# Mutations in a minibinder against a ferritin/DPS domain-containing protein

The binder covers a surface of a ferritin/DPS domain-containing protein formed by an exposed loop, the helix that follows it and the C-terminal helix. All structures and effects described here are computed, and real binding may differ.

Target: MSKELEKKLNLYLANQLVDYVKKHNLHWNLKGSHFFTLHAKLEELYEEAGDILDEVAERILALGGNPVSNMKEALSIATIKELENGPKSTDQTIKALISDTDYWIKDSKEIAELADKEGDSVTNDMFNGYTKAYQKLAWMLKAYVS

Starting binder, 81 residues: GNNEKIYLLAILDKSGKIEMAFELPPGERSEEAAEERKARFEEYSDEFDFKVLGPFTSEELAEIEENPYEQVRIIQEIINQ

Predicted complex (target, then binder):
């Protein structure tokens, strides 16, 4: 595994750790009614973030790397921005999800491409799968705002 | 006001399970307007099915809102009618 791939995987992992908490923030603080499945959807999304962060951490280990595994270091690396405590409207929630999901698509594609160049078909396959899942989510969220 | 007719757009997976359901905005408070919005997304029907639900009153939707843990079940029952 190249140093570049390890760095990108750890950034992705750090962002998933932050995102796991961010989706809980949205789930707990959602105040609004115009999206009748959003509370349950947010639970699905943070459970998925939990699954993905574990898969990425274990992939880094399988490749002989060192996954970020504490919040101090995750926060120092991450580019996903936390939210303040307190109420979130449905519109605020959907806009935050769309913005972050656009990031997930971009970075998942970049990691898949780098893994392919390095002959790492397993990491490539993982991140193509994440790309597909986030594209499906982005499409559904954009149906709300259009 | 006279905005008592409220419609939801439901997005379903291909098994018929709900993925999302959300309230259509005030400008889409007729069945015709709701079907027009639905039609804009049918070109994506390879992965999803779409259903217009309603009309609802504000009071009916408020009752669903009071039960956040039951919302998915209630909306799924409406879809399955």
């Amino acid at each position: 595994m190249s140093k570049e791939l390890e760095k990108k995987l750890n950034l992705y992992l750090a962002n998933q750790l932050v995102d796991y908490v961010k989706k809980h923030n949205l789930h707990w603080n959602l105040k609004g009614s115009h999206f009748f499945t959003l509370h349950a959807k947010l639970e699905e999304l943070y459970e998925e973030a939990g699954d993905i962060l574990d898969e990425v951490a274990e992939r880094i280990l399988a490749l002989g790397g060192n996954p970020v595994s504490n919040m101090k270091e995750a926060l120092s690396i991450a580019t996903i921005k936390e939210l303040e405590n307190g109420p979130k409207s449905t519109d605020q929630t959907i806009k935050a999800l769309i913005s972050d999901t656009d990031y997930w698509i971009k970075d998942s594609k970049e990691i898949a491409e780098l893994a392919d160049k390095e002959g790492d078909s397993v990491t490539n396959d993982m991140f193509n799968g994440y790309t597909k899942a986030y594209q499906k989510l982005a499409w559904m969220l954009k149906a709300y705002v259009s | 006001g006279n905005n008592e007719k409220i419609y939801l757009l439901a997005i379903l997976d291909k098994s018929g399970k709900i993925e999302m359901a959300f309230e259509l905005p005030p400008g889409e408070r007729s069945e015709e307007a709701a079907e027009e919005r639905k039609a804009r997304f049918e070109e994506y029907s390879d992965e999803f099915d779409f259903k217009v639900l309603g009309p609802f009153t504000s009071e009916e939707l408020a009752e669903i809102e009071e039960n956040p843990y039951e919302q998915v079940r209630i909306i799924q029952e409406i879809i399955n009618q």

The binder's second strand runs along target residues His34 to Thr37, while its first helix and nearby aromatic side chains face target Trp139, Met140 and Ala143. The starting binder is the first running best.

## Round 1: L8F and A21L

Applied to this binder, L8F with A21L is predicted to be highly detrimental to binding. Binder Leu8 rests against target Phe36, and Ala21 hydrogen bonds through its backbone to Phe36 and Thr37. The variant has no reliable placement, perhaps because larger side chains crowd this loop.

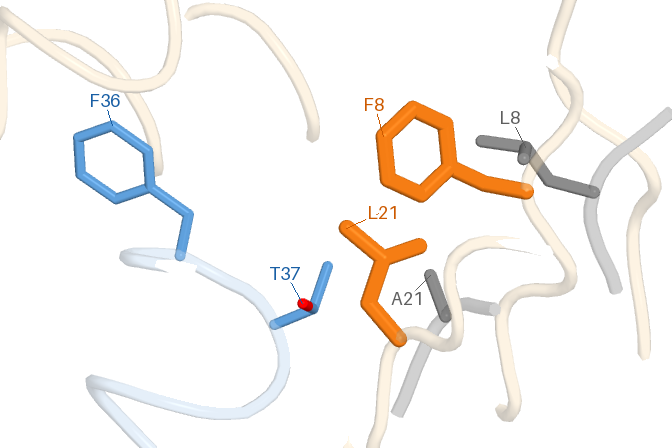
A21L and L8F near target Phe36 and Thr37, with old side chains gray, new ones orange and target residues blue. Only one of the repeated predictions is pictured each time, with dashes for its possible hydrogen bonds; some don't hold up in repeat predictions, and the text doesn't count them.

## Round 2: M20W and A21V

M20W with A21V probably impairs binding. Binder Trp20 retains methionine's contacts with target Phe35 and Met140 and adds Lys41 and Leu137, while Val21 keeps its backbone bonds. However, binder Ile18 loses Thr37 and Phe22 loses Ala143, suggesting that the added bulk displaces neighbors.

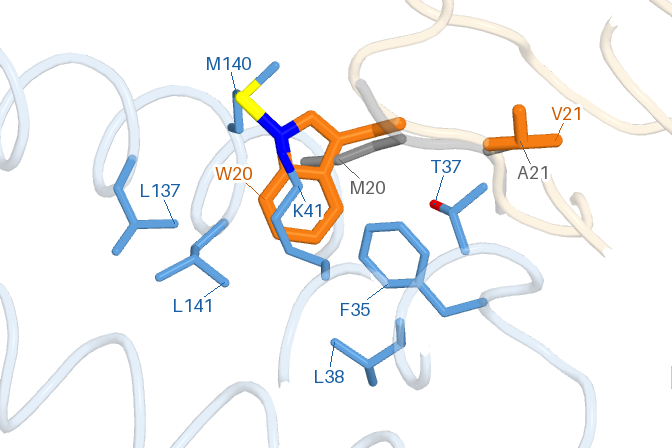
M20W and A21V near target Phe35, Thr37, Lys41, Leu137 and Met140.

## Round 3: I11P, F22W and F50Y

With the running best as the baseline, I11P, F22W and F50Y together sharply lower predicted affinity. Binder Ile11 and Phe50 originally touch target Trp139, and Phe22 meets Phe35, Ala143 and Tyr144. The variant's position is uncertain; proline, lacking a backbone NH, may disrupt the first strand.

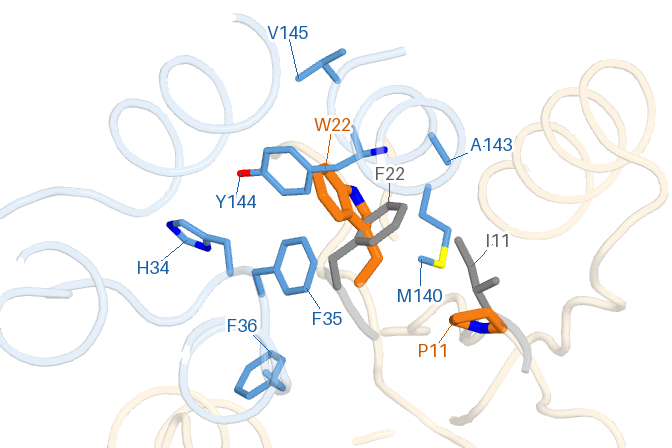
F22W and I11P, overlaid on the earlier pose, near target Phe35, Ala143 and Tyr144.

## Round 4: I11L, E19A and R37E

The combination of I11L, E19A and R37E is predicted to be very harmful, leaving no dependable binding arrangement. Alanine cannot form binder Glu19's salt bridge with target Lys41, and glutamate cannot replace Arg37 as a hydrogen bond donor to the backbone of target Ala143, Tyr144 and Ser146.

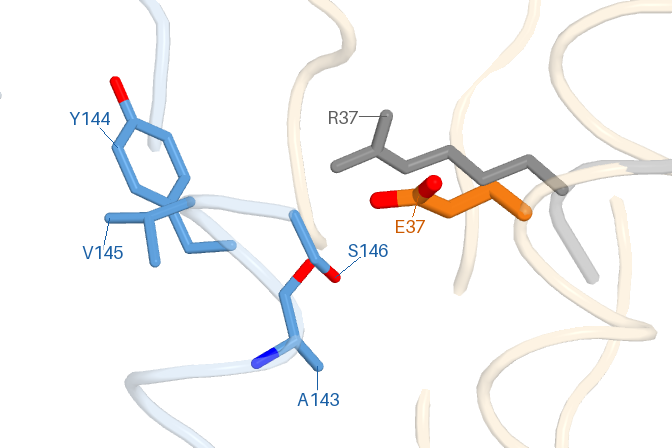
R37E, overlaid on the earlier pose, near target Ala143, Tyr144 and Ser146.

## Round 5: M20L and Y44E

M20L with Y44E probably improves binding in the model. Binder Leu20 keeps target Phe35 and Met140 and adds Lys41. Binder Glu44 only grazes Trp139, which tyrosine lay against, but Ser45 now touches that ring. Leucine may fit its nonpolar site better, although neither mutation is isolated. Both are carried forward.

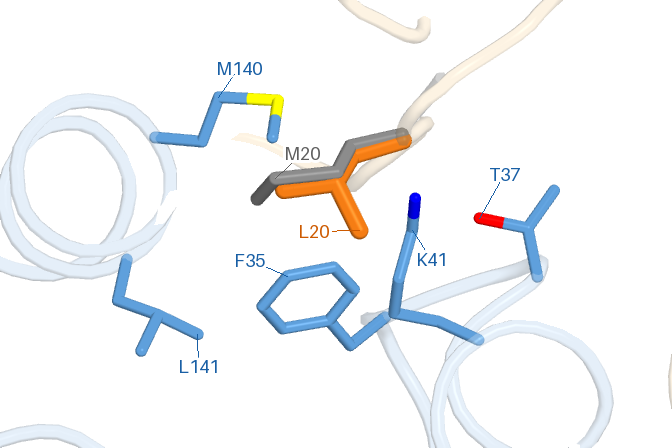
M20L near target Phe35, Lys41 and Met140.

## Round 6: A21I, R40F and P68D

Relative to the running best, A21I, R40F and P68D greatly reduce expected affinity. Binder Ile21 touches target Thr37 but loses the backbone pairing with Phe36, a plausible cause. Phe40 gives up arginine's marginal contact with target Ser146, while Asp68 stays against His39.

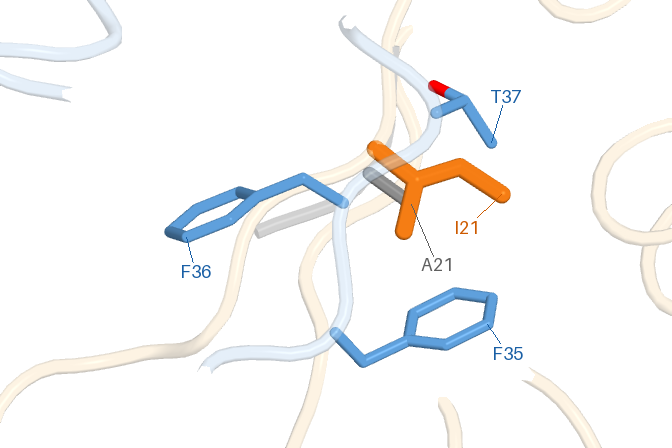
A21I near target Phe35, Phe36 and Thr37.

## Round 7: A21H, F48V and E65L

Together, A21H, F48V and E65L are predicted to be severely detrimental, and the complex cannot be modelled reliably. Valine is probably too short to span target Lys136, Trp139 and Met140 as binder Phe48 does. Leucine cannot make Glu65's hydrogen bond to the target His34 backbone, and histidine again enlarges position 21.

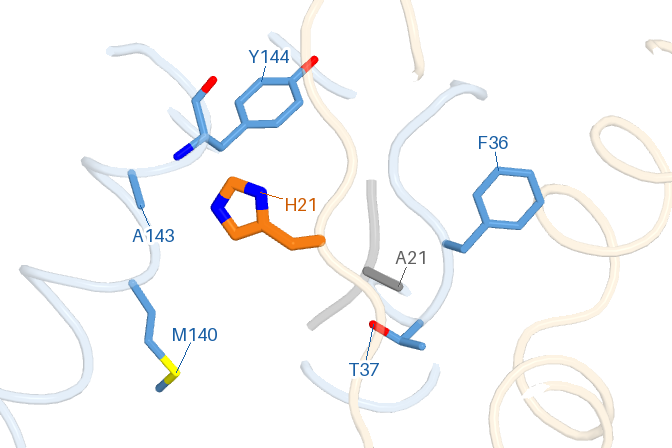
A21H, overlaid on the earlier pose, near target Phe36 and Thr37.

## Round 8: I18Q, F48Q and E65Y

I18Q, F48Q and E65Y probably weaken binding greatly, with no clear placement predicted. Binder Ile18 has little contact to lose at target Thr37. Likelier causes are polar glutamine replacing the Phe48 ring, or tyrosine crowding target Ser33 and Phe36.

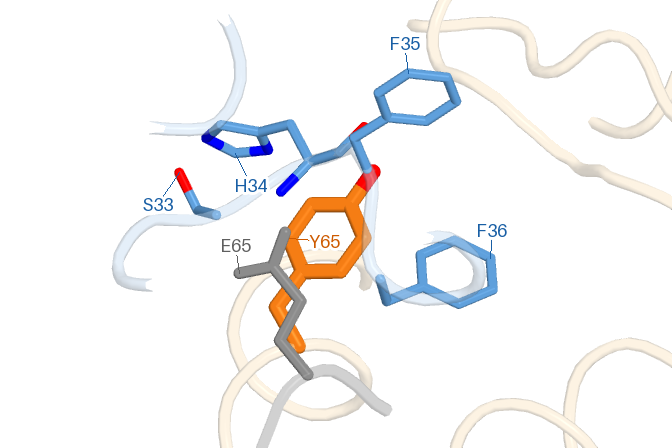
E65Y near target Ser33, His34 and Phe36.

## Round 9: L20I and Y69F

Against the running best, L20I with Y69F lowers predicted affinity. Binder Ile20, branched nearer the backbone than leucine, keeps target Met140 but loses Phe35 and Lys41. Phe69 loses tyrosine's contact with His39, and binder Phe41 leaves Trp139. A new salt bridge from binder Glu19 to Lys136 apparently does not compensate.

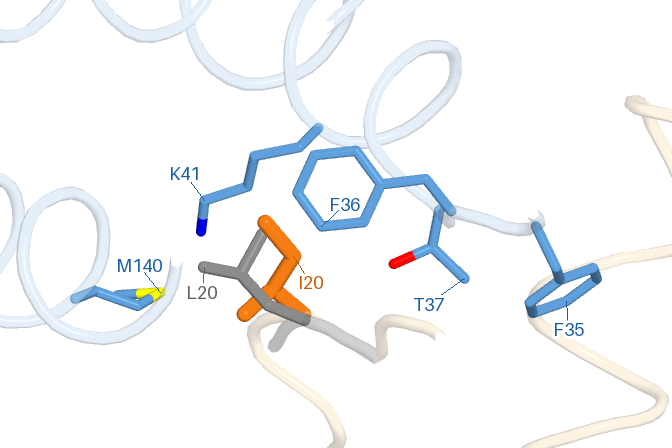
L20I near target Phe35, Lys41 and Met140.

## Round 10: F22I and S45T

Applied to this binder, F22I with S45T is predicted to be beneficial. Binder Ile22 retains target Phe35 and Tyr144 and adds Ala143, while Thr45 stays on Trp139. Binder Glu44 now touches and hydrogen bonds to Trp139, and Leu20 reaches Leu38, although Ala21 loses its bond to Thr37. The smaller residue at 22 may permit closer seating. Both mutations join the running best.

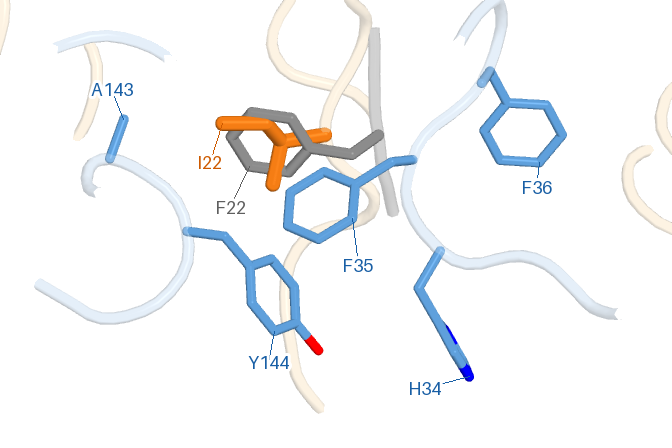
F22I near target Phe35, Ala143 and Tyr144.

## Round 11: E44R and E47D

E44R with E47D probably impairs binding. Binder Asp47 remains against target Lys136, but Arg44 hardly reaches Trp139 and, unlike glutamate, cannot accept a hydrogen bond from its indole NH. Binder Glu65 also loses a hydrogen bond to Ser33.

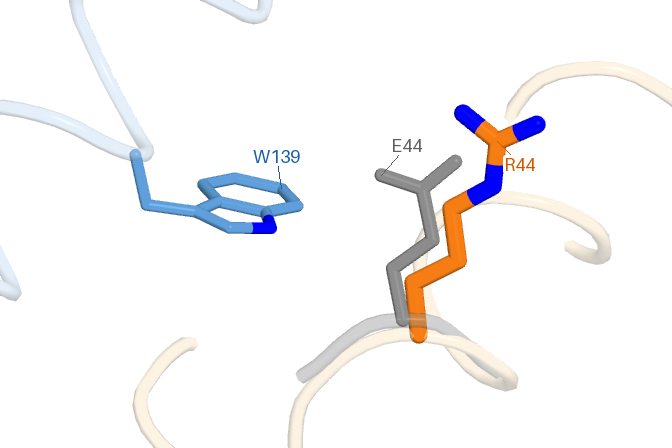
E44R beside target Trp139.

## Round 12: L20R, F48L and E65R

Compared with the running best, L20R, F48L and E65R markedly lower expected affinity and leave the binding mode unresolved. Arg20 would put a charge where leucine meets target Phe35, Leu38 and Met140. Leu48 removes the ring beside Trp139, and Arg65 replaces the glutamate bonded to Ser33.

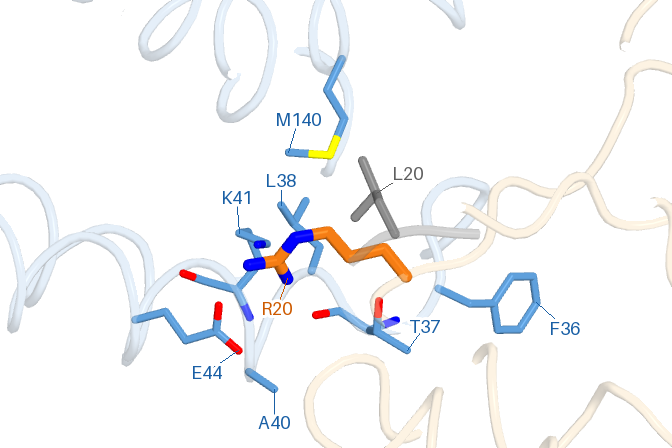
L20R, overlaid on the earlier pose, near target Leu38, Lys41 and Met140.

## Round 13: I18Q and I64W

I18Q with I64W is predicted to be strongly detrimental, with no trustworthy docked structure. Binder Ile64 helps enclose target Phe36, and tryptophan may overfill that space. I18Q alters only a marginal Thr37 contact, but it has now accompanied two large losses and cannot be excluded.

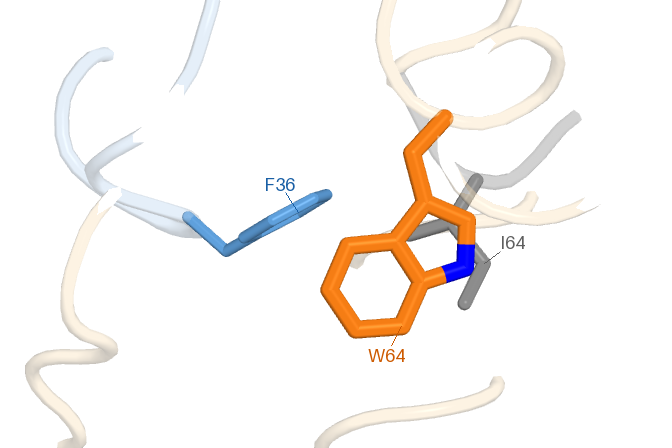
I64W, overlaid on the earlier pose, beside target Phe36.

## Round 14: A21F and E47Y

A21F with E47Y probably weakens binding. Binder Phe21 touches target Phe36 and Thr37, and Tyr47 adds Trp139 to its Lys136 contact. Yet the backbone pairings of binder residue 21 with Phe36 and Glu23 with His34 both disappear, suggesting that the ring pries the strand away.

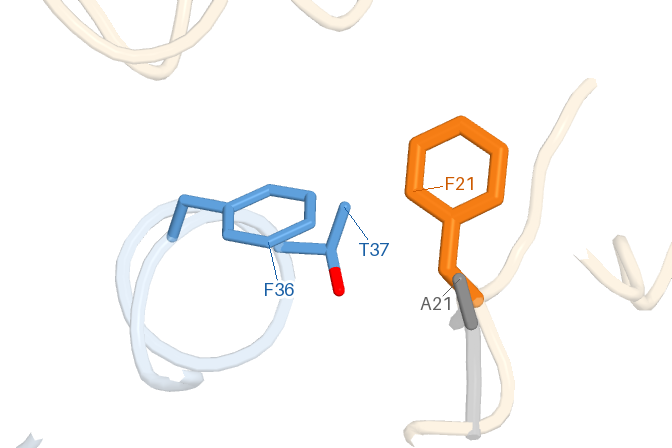
A21F near target Phe36 and Thr37.

## Round 15: I22V, F48S and F50Y

From the running best, I22V, F48S and F50Y cause a steep fall in predicted affinity, and placement becomes unreliable. Val22 offers less surface to target Phe35, Ala143 and Tyr144. Ser48 and Tyr50 remove a ring and add hydroxyls beside Trp139, probably eroding its nonpolar surroundings.

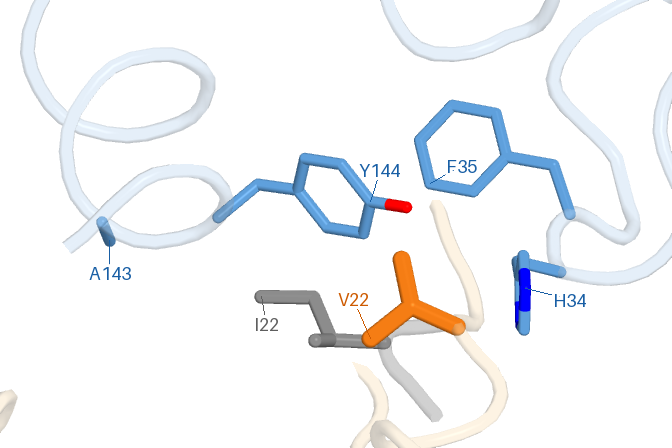
I22V, overlaid on the earlier pose, near target Phe35, Ala143 and Tyr144.

## Round 16: E42M, E47D and E65R

E42M, E47D and E65R together are predicted to benefit binding. Binder position 42 makes no lasting target contact before or after, Asp47 stays against target Lys136, and Arg65 touches Ser33 and Phe36 without glutamate's hydrogen bond. These contacts do not explain the gain, but the result suggests that E47D and E65R were not the main liabilities in rounds 11 and 12. All three are carried forward.

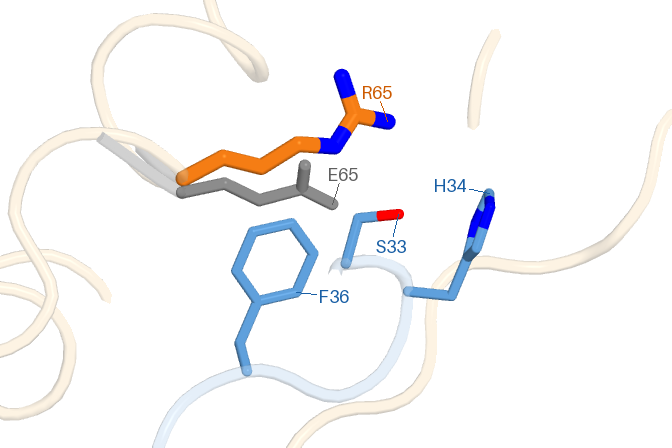
E65R near target Ser33, His34 and Phe36.

## Round 17: E19I, Y69E and V72H

E19I, Y69E and V72H probably impair binding severely. Binder Ile19 avoids the like charge of target Glu44 but forfeits the Lys41 salt bridge. Glu69 only brushes His39, and His72 meets Ala40 instead of valine's partner, Thr37. All three losses may contribute.

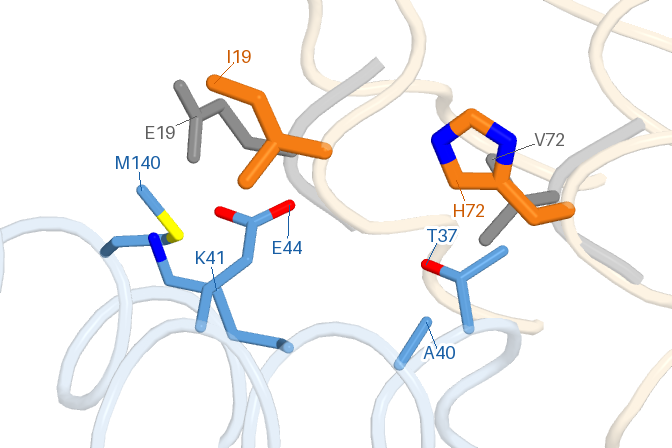
E19I and V72H near target Thr37, Ala40, Lys41 and Glu44.

## Round 18: A21S and Y69L

With the running best as the baseline, A21S with Y69L lowers expected affinity. Binder Ser21 keeps the backbone pairing with target Phe36 and adds hydrogen bonds to Phe36 and Thr37. Leu69, however, loses His39 and binder Arg65 leaves Ser33, which may outweigh those additions.

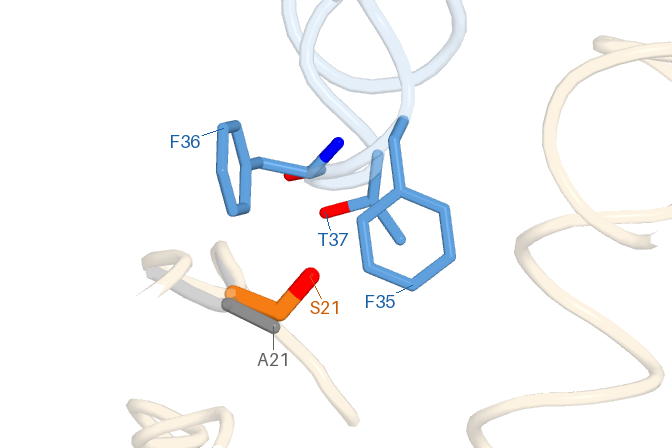
A21S near target Phe35, Phe36 and Thr37.

## The resulting design

The best design, from round 16, carries M20L, F22I, E42M, Y44E, S45T, E47D and E65R. It is predicted to bind far better than the starting binder, with a confidently modelled interface.

Final binder: GNNEKIYLLAILDKSGKIELAIELPPGERSEEAAEERKARFMEETDDFDFKVLGPFTSEELAEIRENPYEQVRIIQEIINQ

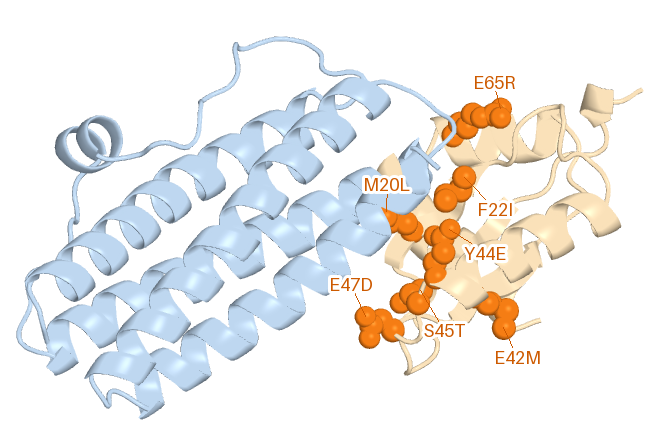
The final complex, with the target pale blue, the binder pale orange and side chains that differ from the start as orange spheres.

## What the predictions favor

The predictions favor a binder strand paired with the target loop, through the backbones of Ala21 with target Phe36 and Glu23 with target His34. Alanine is preferred at 21, where every replacement accompanies a loss. Its neighbors suit medium-sized aliphatic residues: leucine at 20, facing target Leu38, Lys41 and Met140, and isoleucine at 22, facing Phe35.

Two target rings appear to anchor the interface. Phe36 is enclosed by binder Leu8, Leu61, Ile64 and Arg65. Trp139 is covered by binder Phe41, Phe48 and Phe50, alongside Glu44 and Thr45. At the edges, the predictions favor an acid at binder position 19 for target Lys41, and tyrosine at 69 for target His39.

Changes to avoid are added bulk around target Phe36, loss of the binder's Phe48 ring, and replacement of Glu19 or Tyr69. Because mutations were always combined, these single-position preferences remain inferences.